Researcher: A phenylalanine on a strand of the target sits at the centre of this site, between acidic neighbours and a helix. The target is a bacterial YgiT-type zinc finger domain-containing protein, and the binder is a nanobody, numbered sequentially along its chain.

Target: MESCHICGSDKFTEELVNETFEIEGKLILVEGIPAKVCSRCGEITFSSETAENIRLMLNSNQKSQRKIEIDVFAFSA

Starting nanobody: QVQLVESGGGSVQAGGSLRLSCAASGNTNRIRVMGWFRQAPGKEREGVAALVTSDGSTYYADSVKGRFTVSLDNAKNTVYLQMNSLKPEDTALYYCAASNITPLNPSFIFLFYDYWGQGTQVTVSA

Computed backbone of the complex, before any changes:
């Protein structure tokens, strides 16, 4: 039986998660990543297969599904 | 198109120190993260230390915090791992790795590495 490497719990859920990466100064959002999530502490882990698929996707010239706009604010004091 | 060459491995008694070096060559201007990994016999490869090249941020596995320091010499494209207070449990084949990808969630700093060296052996005797 597996246990969470952070908190030791043996309770997990399988979820789809969204994560953001930076490559060459550009932000890339990957949606719907299969993940195992610790029910106790929320630690997210990916299988080796999932992690490799993300790496290959991010290094490809695959066209994005869509683009989103992000408002950028400068902190003003 | 990026080559990584590790050096500095060897044998040392527990409590001793070693400094590993990893020289990067080829098309290195896109590298965003440099990391050190290790693999002991019969165990899975694990992340040890990582450095983000843009801001110098460093990350460590809990098992090595306070004992290991990762650093970068940009002029030489060389990353170092200073290993102090070595324990027999640190015995492993140590790999240098590099990534073009910066995960914004630092929990994933030891994932998504594109380039790997061939490894250098570190042996720590009791």
């Amino acid at each position: 039986m597996e246990s969470c490497h952070i908190c030791g719990s043996d309770k997990f859920t399988e979820e789809l998660v969204n994560e953001t990466f930076e490559i060459e100064g550009k932000l890339i959002l990957v949606e719907g990543i299969p993940a195992k999530v610790c029910s106790r502490c929320g630690e997210i882990t990916f299988s080796s297969e999932t992690a490799e698929n993300i790496r290959l996707m991010l290094n490809s010239n695959q066209k994005s599904q869509r683009k989103i706009e992000i408002d950028v604010f400068a902190f003003s004091a | 198109q990026v080559q990584l060459v590790e050096s500095g491995g060897g044998s040392v008694q527990a409590g001793g120190s070693l400094r590993l070096s990893c020289a990067a060559s080829g098309n290195t201007n896109r590298i965003r993260v440099m990391g050190w990994f290790r693999q002991a016999p019969g165990k899975e490869r694990e992340g040890v230390a990582a450095l983000v090249t843009s801001d110098g941020s460093t990350y460590y596995a809990d098992s090595v915090k306070g004992r290991f320091t990762v650093s970068l010499d940009n002029a030489k494209n060389t990353v170092y791992l200073q290993m102090n207070s070595l324990k027999p449990e640190d015995t492993a084949l140590y790999y240098c790795a590099a990534s073009n990808i910066t995960p914004l969630n630092p929990s994933f700093i030891f994932l998504f590495y594109d380039y790997w060296g061939q490894g250098t052996q570190v042996t720590v005797s009791a």

How do they meet?

Modeller: All structures and outcomes here are computed, not measured. That phenylalanine is Phe21, contacted by Ile101, Pro103, Leu104 and Phe112 in the binder's CDR3 loop. The loop also makes backbone hydrogen bonds to the target's Thr20 and Glu22. At the edges, binder Arg30 pairs with target Glu24, and binder Asp114 with target Arg55. Each variant is compared with the parent, the best design so far.

Researcher: Does changing the binder's phenylalanine 108 to asparagine increase or decrease binding?

Modeller: Predicted binding decreases. The ring lies against the target's Glu19, Ile44 and Phe46, whereas asparagine only hydrogen bonds to Glu19. Binder Asn105 also bonds to Glu19, but Ile101 loses target Arg55 and Phe112 loses target Phe46. Polar bonds seem a poor trade for that hydrophobic cover.

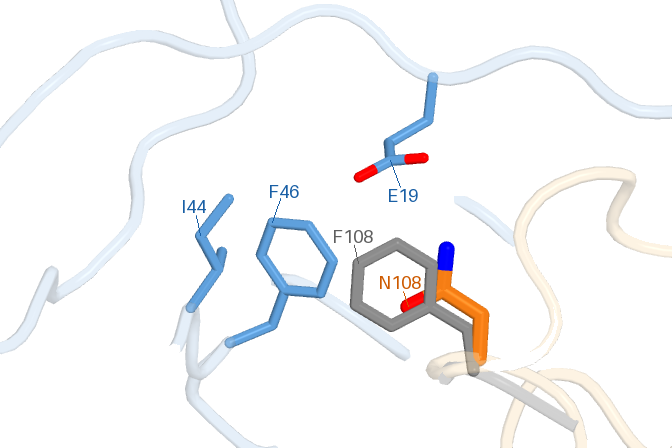
Phenylalanine 108 to asparagine beside Glu19, Ile44 and Phe46, with the old side chain gray, the new one orange and target residues blue. The close-ups each come from a single predicted structure, whose polar contacts are dashed; the text follows the consensus of the predictions, so the two can differ.

Researcher: With asparagine 105 to histidine and aspartate 114 to tryptophan, does the binder attach better?

Modeller: No, it is predicted to attach far less well, with no reliable placement. Asn105 only grazes the target, but Asp114 makes a salt bridge to Arg55 and a hydrogen bond to Asn59 on the target's helix. Tryptophan cannot supply that charge, a plausible cause, though the edits are not separated.

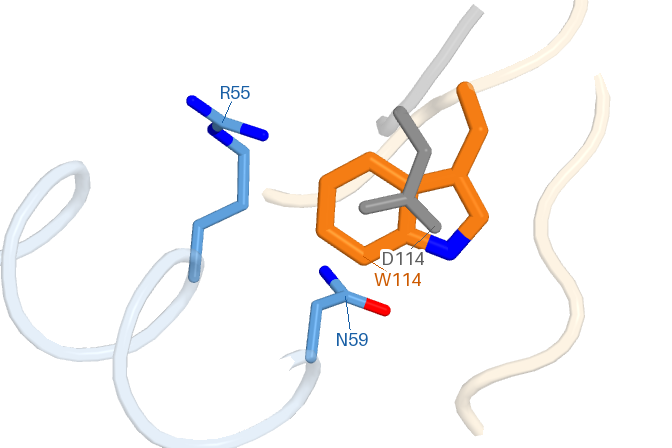
Aspartate 114 to tryptophan, with the target's Arg55 and Asn59.

Researcher: Do isoleucine 101 to tyrosine, phenylalanine 112 to glutamate and aspartate 114 to tyrosine strengthen or weaken the complex?

Modeller: They greatly weaken the modelled complex, leaving its arrangement uncertain. In the parent, Ile101 meets the target's Phe21, Ile23, Arg55 and Leu58, while Phe112 meets Phe21, Phe46, Ala51, Ile54 and Arg55. Adding bulk and charge to this largely hydrophobic patch while removing the Asp114 salt bridge offers several possible causes.

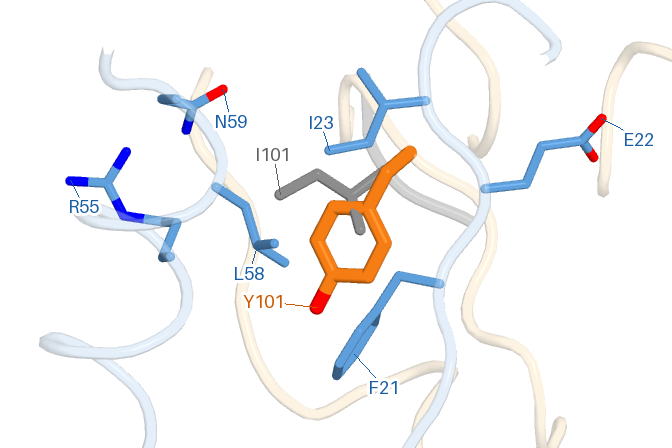
Isoleucine 101 to tyrosine, laid onto the parent's pose, near the target's Phe21, Ile23, Arg55 and Leu58.

Researcher: Do arginine 30 to isoleucine and phenylalanine 108 to tyrosine hurt binding?

Modeller: Yes, they hurt predicted binding. Tyr108 keeps the ring's contacts and adds a hydrogen bond to target Glu19, and binder Asn100 gains one to target Asn59. But CDR1 loses its salt bridge from position 30 to Glu24, and Ile101 slips off target Ile23. The lost charge pair may outweigh the gains.

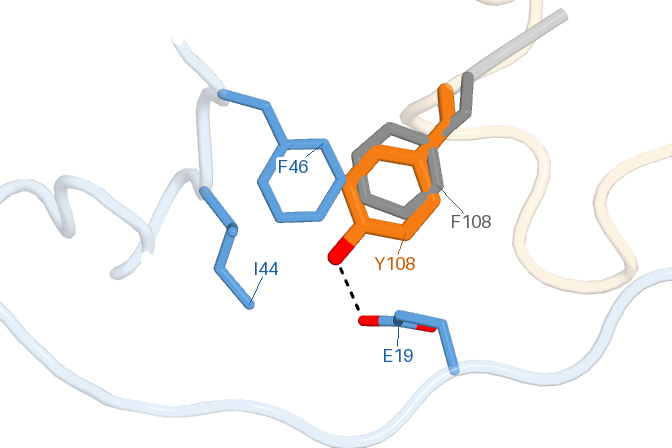
Phenylalanine 108 to tyrosine, with the target's Glu19, Ile44 and Phe46.

Researcher: What follows from asparagine 100 to tyrosine, proline 103 to leucine and phenylalanine 112 to methionine?

Modeller: Computed binding becomes weaker. Tyr100 hardly engages, Leu103 loses proline's contact with target Phe21, and Met112 misses target Phe46. Despite new contacts from Thr102 and Asn105, the binder's Leu104 loses both Phe21 and its backbone bond to Thr20. Proline's rigidity may help hold the loop against the strand, but it is not changed alone.

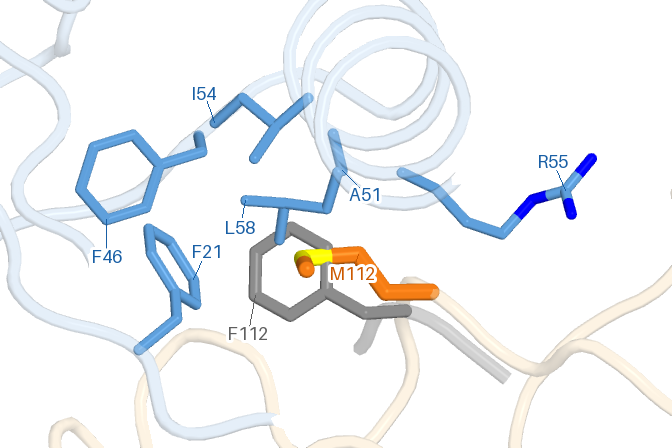
Phenylalanine 112 to methionine among the target's Phe21, Phe46, Ala51, Ile54 and Arg55.

Researcher: How would you classify the effect of threonine 102 to methionine?

Modeller: Predicted binding increases, and this variant becomes the parent. The backbone hydrogen bond to target Glu22 remains, and the longer side chain now rests against that glutamate too. Even an acidic residue has a hydrocarbon stem, and covering it probably explains the gain.

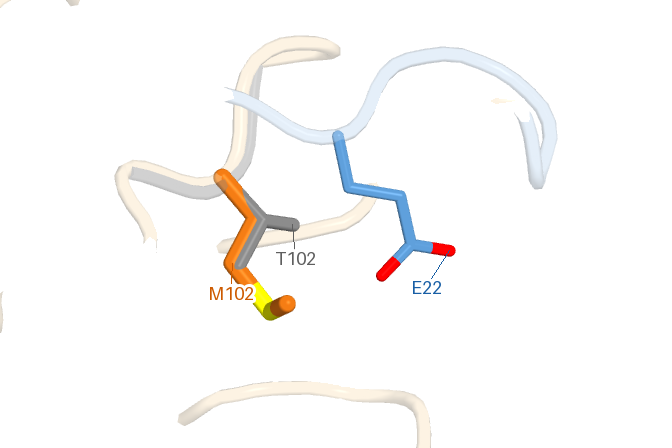
Threonine 102 to methionine beside the target's Glu22.

Researcher: After leucine 104 to asparagine, does the binder attach better?

Modeller: No, it is expected to attach less well. Asparagine keeps the backbone bond and contact with target Thr20, adding another hydrogen bond there, but gives up leucine's contacts with Phe21, Glu22 and Leu27. This spot appears to value a nonpolar side chain over an extra bond.

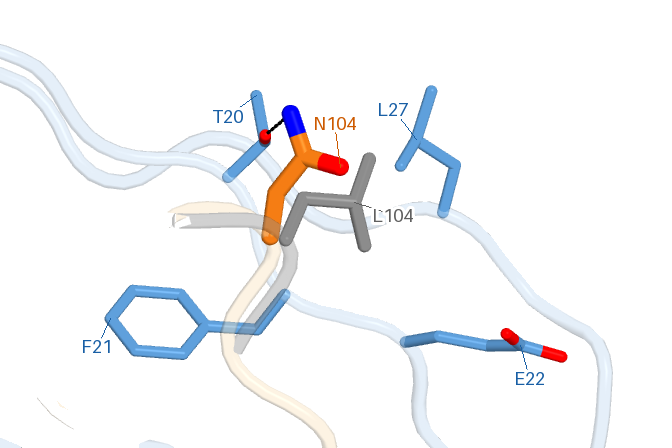
Leucine 104 to asparagine, with the target's Thr20, Phe21, Glu22 and Leu27.

Researcher: Do arginine 32 to alanine and phenylalanine 112 to tyrosine strengthen or weaken the complex?

Modeller: They weaken it sharply in the prediction, and no dependable pose emerges. Arg32 in CDR1 only brushes the target's Glu22, Glu24 and Gly25, though its charge suits that area. Tyrosine would bring a hydroxyl into the mostly nonpolar space around Phe112. Either could be responsible.

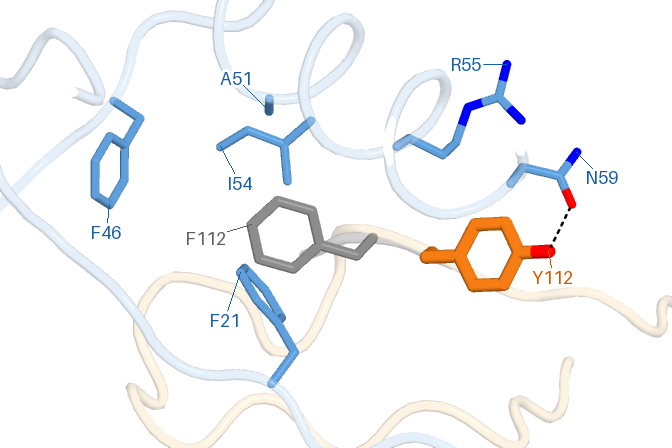
Phenylalanine 112 to tyrosine, with the target's Phe21, Phe46, Ala51, Ile54 and Arg55.

Researcher: Does phenylalanine 112 to tryptophan hurt binding?

Modeller: Yes, modelled binding suffers. Tryptophan touches the same target residues and adds a hydrogen bond to the backbone of Ala51, so the contacts do not explain the decline. The larger ring may simply fit less comfortably.

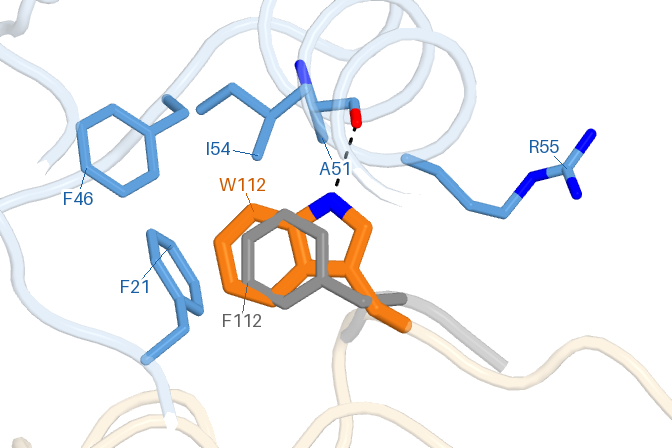
Phenylalanine 112 to tryptophan among the target's Phe21, Phe46, Ala51, Ile54 and Arg55.

Researcher: What is the consequence of isoleucine 101 to leucine with phenylalanine 108 to isoleucine?

Modeller: Binding is predicted to weaken. Leu101 keeps isoleucine's partners, while Ile108 holds the target's Glu19 and Phe46 but not Ile44, and binder Asn105 picks up Glu19. Both edits stay hydrophobic, so shape may matter, at either position.

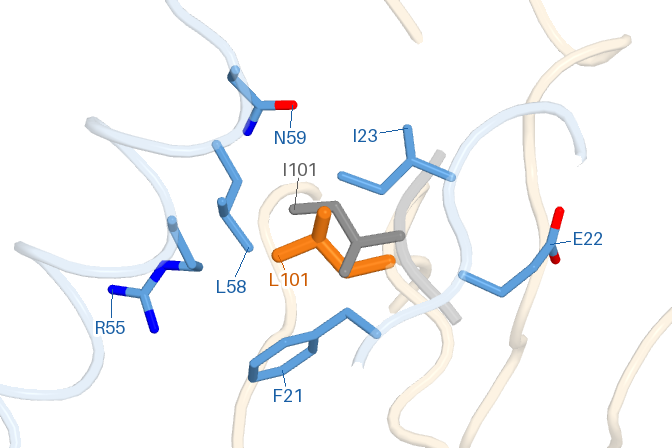
Isoleucine 101 to leucine near the target's Phe21, Ile23, Arg55 and Leu58.

Researcher: Do phenylalanine 112 to tyrosine and tyrosine 113 to leucine increase or decrease binding?

Modeller: Predicted binding decreases steeply, with the binder's position unresolved. Tyr113 has only a glancing contact with target Arg55, whereas Phe112 is central. Both variants carrying Tyr112 fare this way, casting suspicion on its hydroxyl, although each has a second edit.

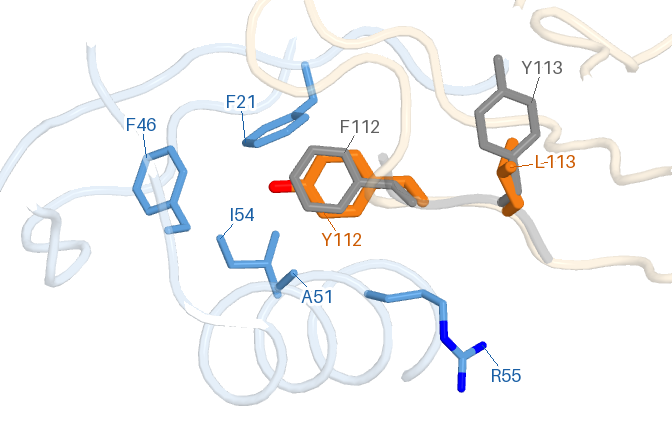
Phenylalanine 112 to tyrosine and tyrosine 113 to leucine, with the target's Phe21, Phe46, Ala51, Ile54 and Arg55.

Researcher: Does the binder attach better with asparagine 100 to glutamate, methionine 102 to arginine and serine 107 to glycine?

Modeller: No, it attaches less well in the model. Arg102 retains methionine's contacts and adds a salt bridge to target Glu22. However, Glu100 brings negative charge near the target's Glu22 and Glu24, and Gly107 loses a faint contact with Glu43. Repulsion or a looser loop could offset the new bridge.

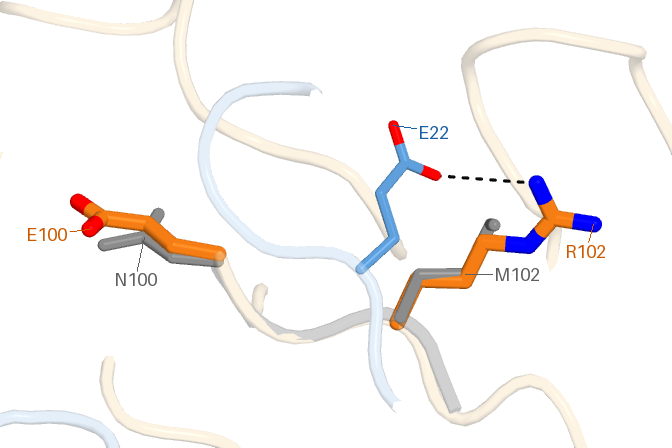
Methionine 102 to arginine and asparagine 100 to glutamate, with the target's Glu22.

Researcher: Do isoleucine 101 to leucine and serine 107 to lysine strengthen or weaken the complex?

Modeller: They weaken the predicted complex considerably. Leu101 again keeps the same partners, and Lys107 gains a salt bridge to target Glu43, so the contacts offer no explanation. Leu101 now appears in two poorer variants, though never alone.

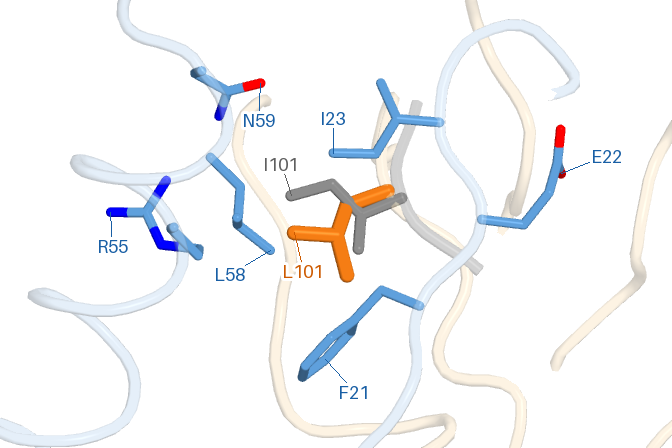
Isoleucine 101 to leucine, with the target's Phe21, Ile23, Arg55 and Leu58.

Researcher: Do asparagine 100 to leucine, methionine 102 to arginine and leucine 104 to isoleucine hurt binding?

Modeller: No, they help predicted binding, and all three enter the parent. Leu100 stays marginal. Arg102 keeps the backbone bond and contact with target Glu22, here without a salt bridge. Ile104 holds the target's Thr20, Phe21 and Leu27 but releases Glu22, and binder Arg30 no longer lies against Glu24. The contacts leave the gain unexplained, though positive charge suits this acidic strand.

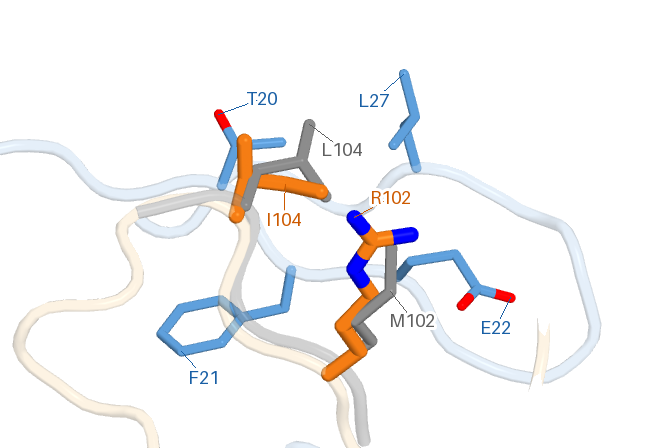
Leucine 104 to isoleucine and methionine 102 to arginine, with the target's Thr20, Phe21, Glu22 and Leu27.

Researcher: What follows from the binder's aspartate 55 to serine and phenylalanine 108 to leucine?

Modeller: Computed binding becomes stronger, making this the parent. Position 55, in CDR2, has no persistent contact either way. Leu108 keeps the target's Glu19 and Phe46 while losing Ile44. Elsewhere, binder Leu111 reaches Phe46, Arg102 forms a salt bridge with Glu22, and Arg30 settles back against Glu24. The smaller side chain may let the loop reseat, or shedding negative charge may suit an acidic target.

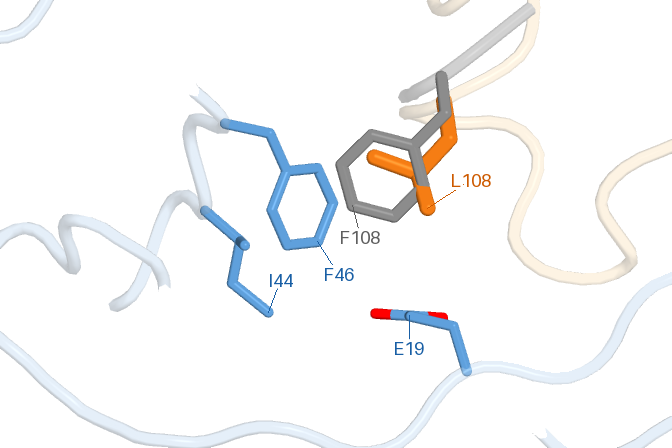
Phenylalanine 108 to leucine, with the target's Glu19, Ile44 and Phe46.

Researcher: How would you classify leucine 100 to arginine with leucine 111 to alanine?

Modeller: Expected binding decreases. Arg100 gains a salt bridge to target Glu24 and a hydrogen bond to Asn59, but Ala111 gives up Phe46 and scarcely reaches Ala51. Binder Phe112 picks up Phe46 and Asn105 bonds to Glu19, yet the lost leucine may count for more.

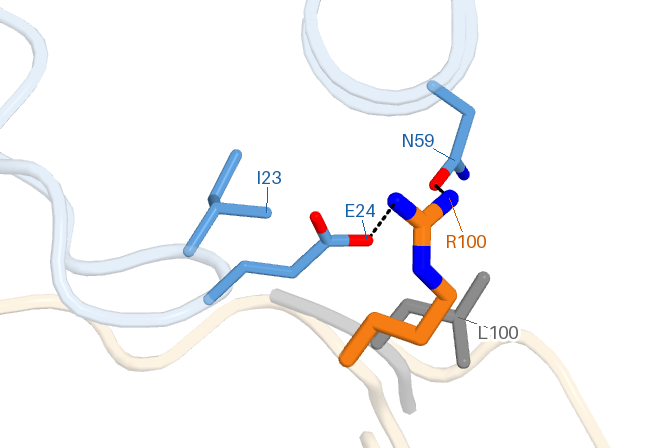
Leucine 100 to arginine, with the target's Ile23, Glu24 and Asn59.

Researcher: After arginine 102 to isoleucine, does the binder attach better?

Modeller: No, it is predicted to attach far less well. Isoleucine preserves the backbone bond and contact with target Glu22, but the salt bridge goes. Binder Arg32 also loses its bridge to Glu22, and Arg30 its close packing against Glu24. Arg102 seems to support a wider network of charge pairs.

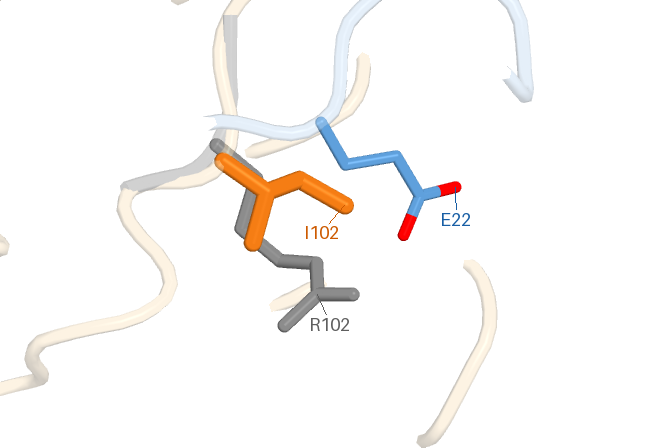
Arginine 102 to isoleucine beside the target's Glu22.

Researcher: Which design is best overall?

Modeller: The one carrying Ser55, Leu100, Arg102, Ile104 and Leu108. Its interface is confidently modelled, and its predicted binding is far better than the start's.

Final nanobody: QVQLVESGGGSVQAGGSLRLSCAASGNTNRIRVMGWFRQAPGKEREGVAALVTSSGSTYYADSVKGRFTVSLDNAKNTVYLQMNSLKPEDTALYYCAASLIRPINPSLIFLFYDYWGQGTQVTVSA

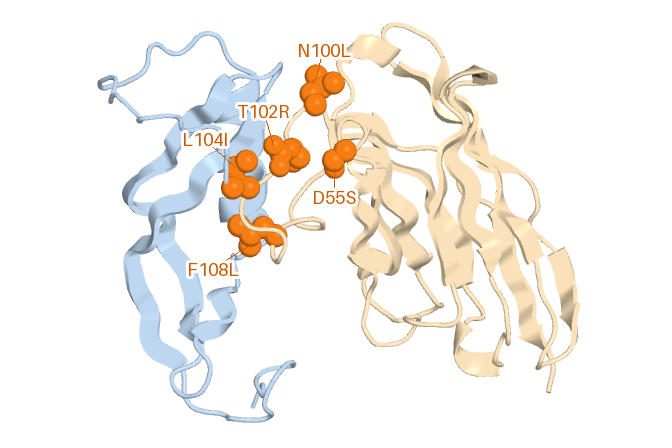
The final complex, with the target pale blue, the binder pale orange and side chains that differ from the start as orange spheres.

Researcher: What does this target want from a binder?

Modeller: The predictions favor a hydrophobic CDR3 around the target's Phe21: isoleucine at 101, proline at 103, isoleucine or leucine at 104 and phenylalanine at 112, with leucines at 108 and 111 covering target Phe46. Backbone bonds from 102 and 104 hold the strand. Around that core they favor complementary charges, with binder Arg102 and Arg32 on Glu22, Arg30 on Glu24, and Asp114 on Arg55. The single edits best support arginine at 102, phenylalanine at 112 and nonpolar side chains at 104 and 108; the rest comes from contacts and combined edits.

The predictions disfavor asparagine at 104 or 108, larger rings at 112, and giving up hydrophobic contact for an extra hydrogen bond or salt bridge at the edge.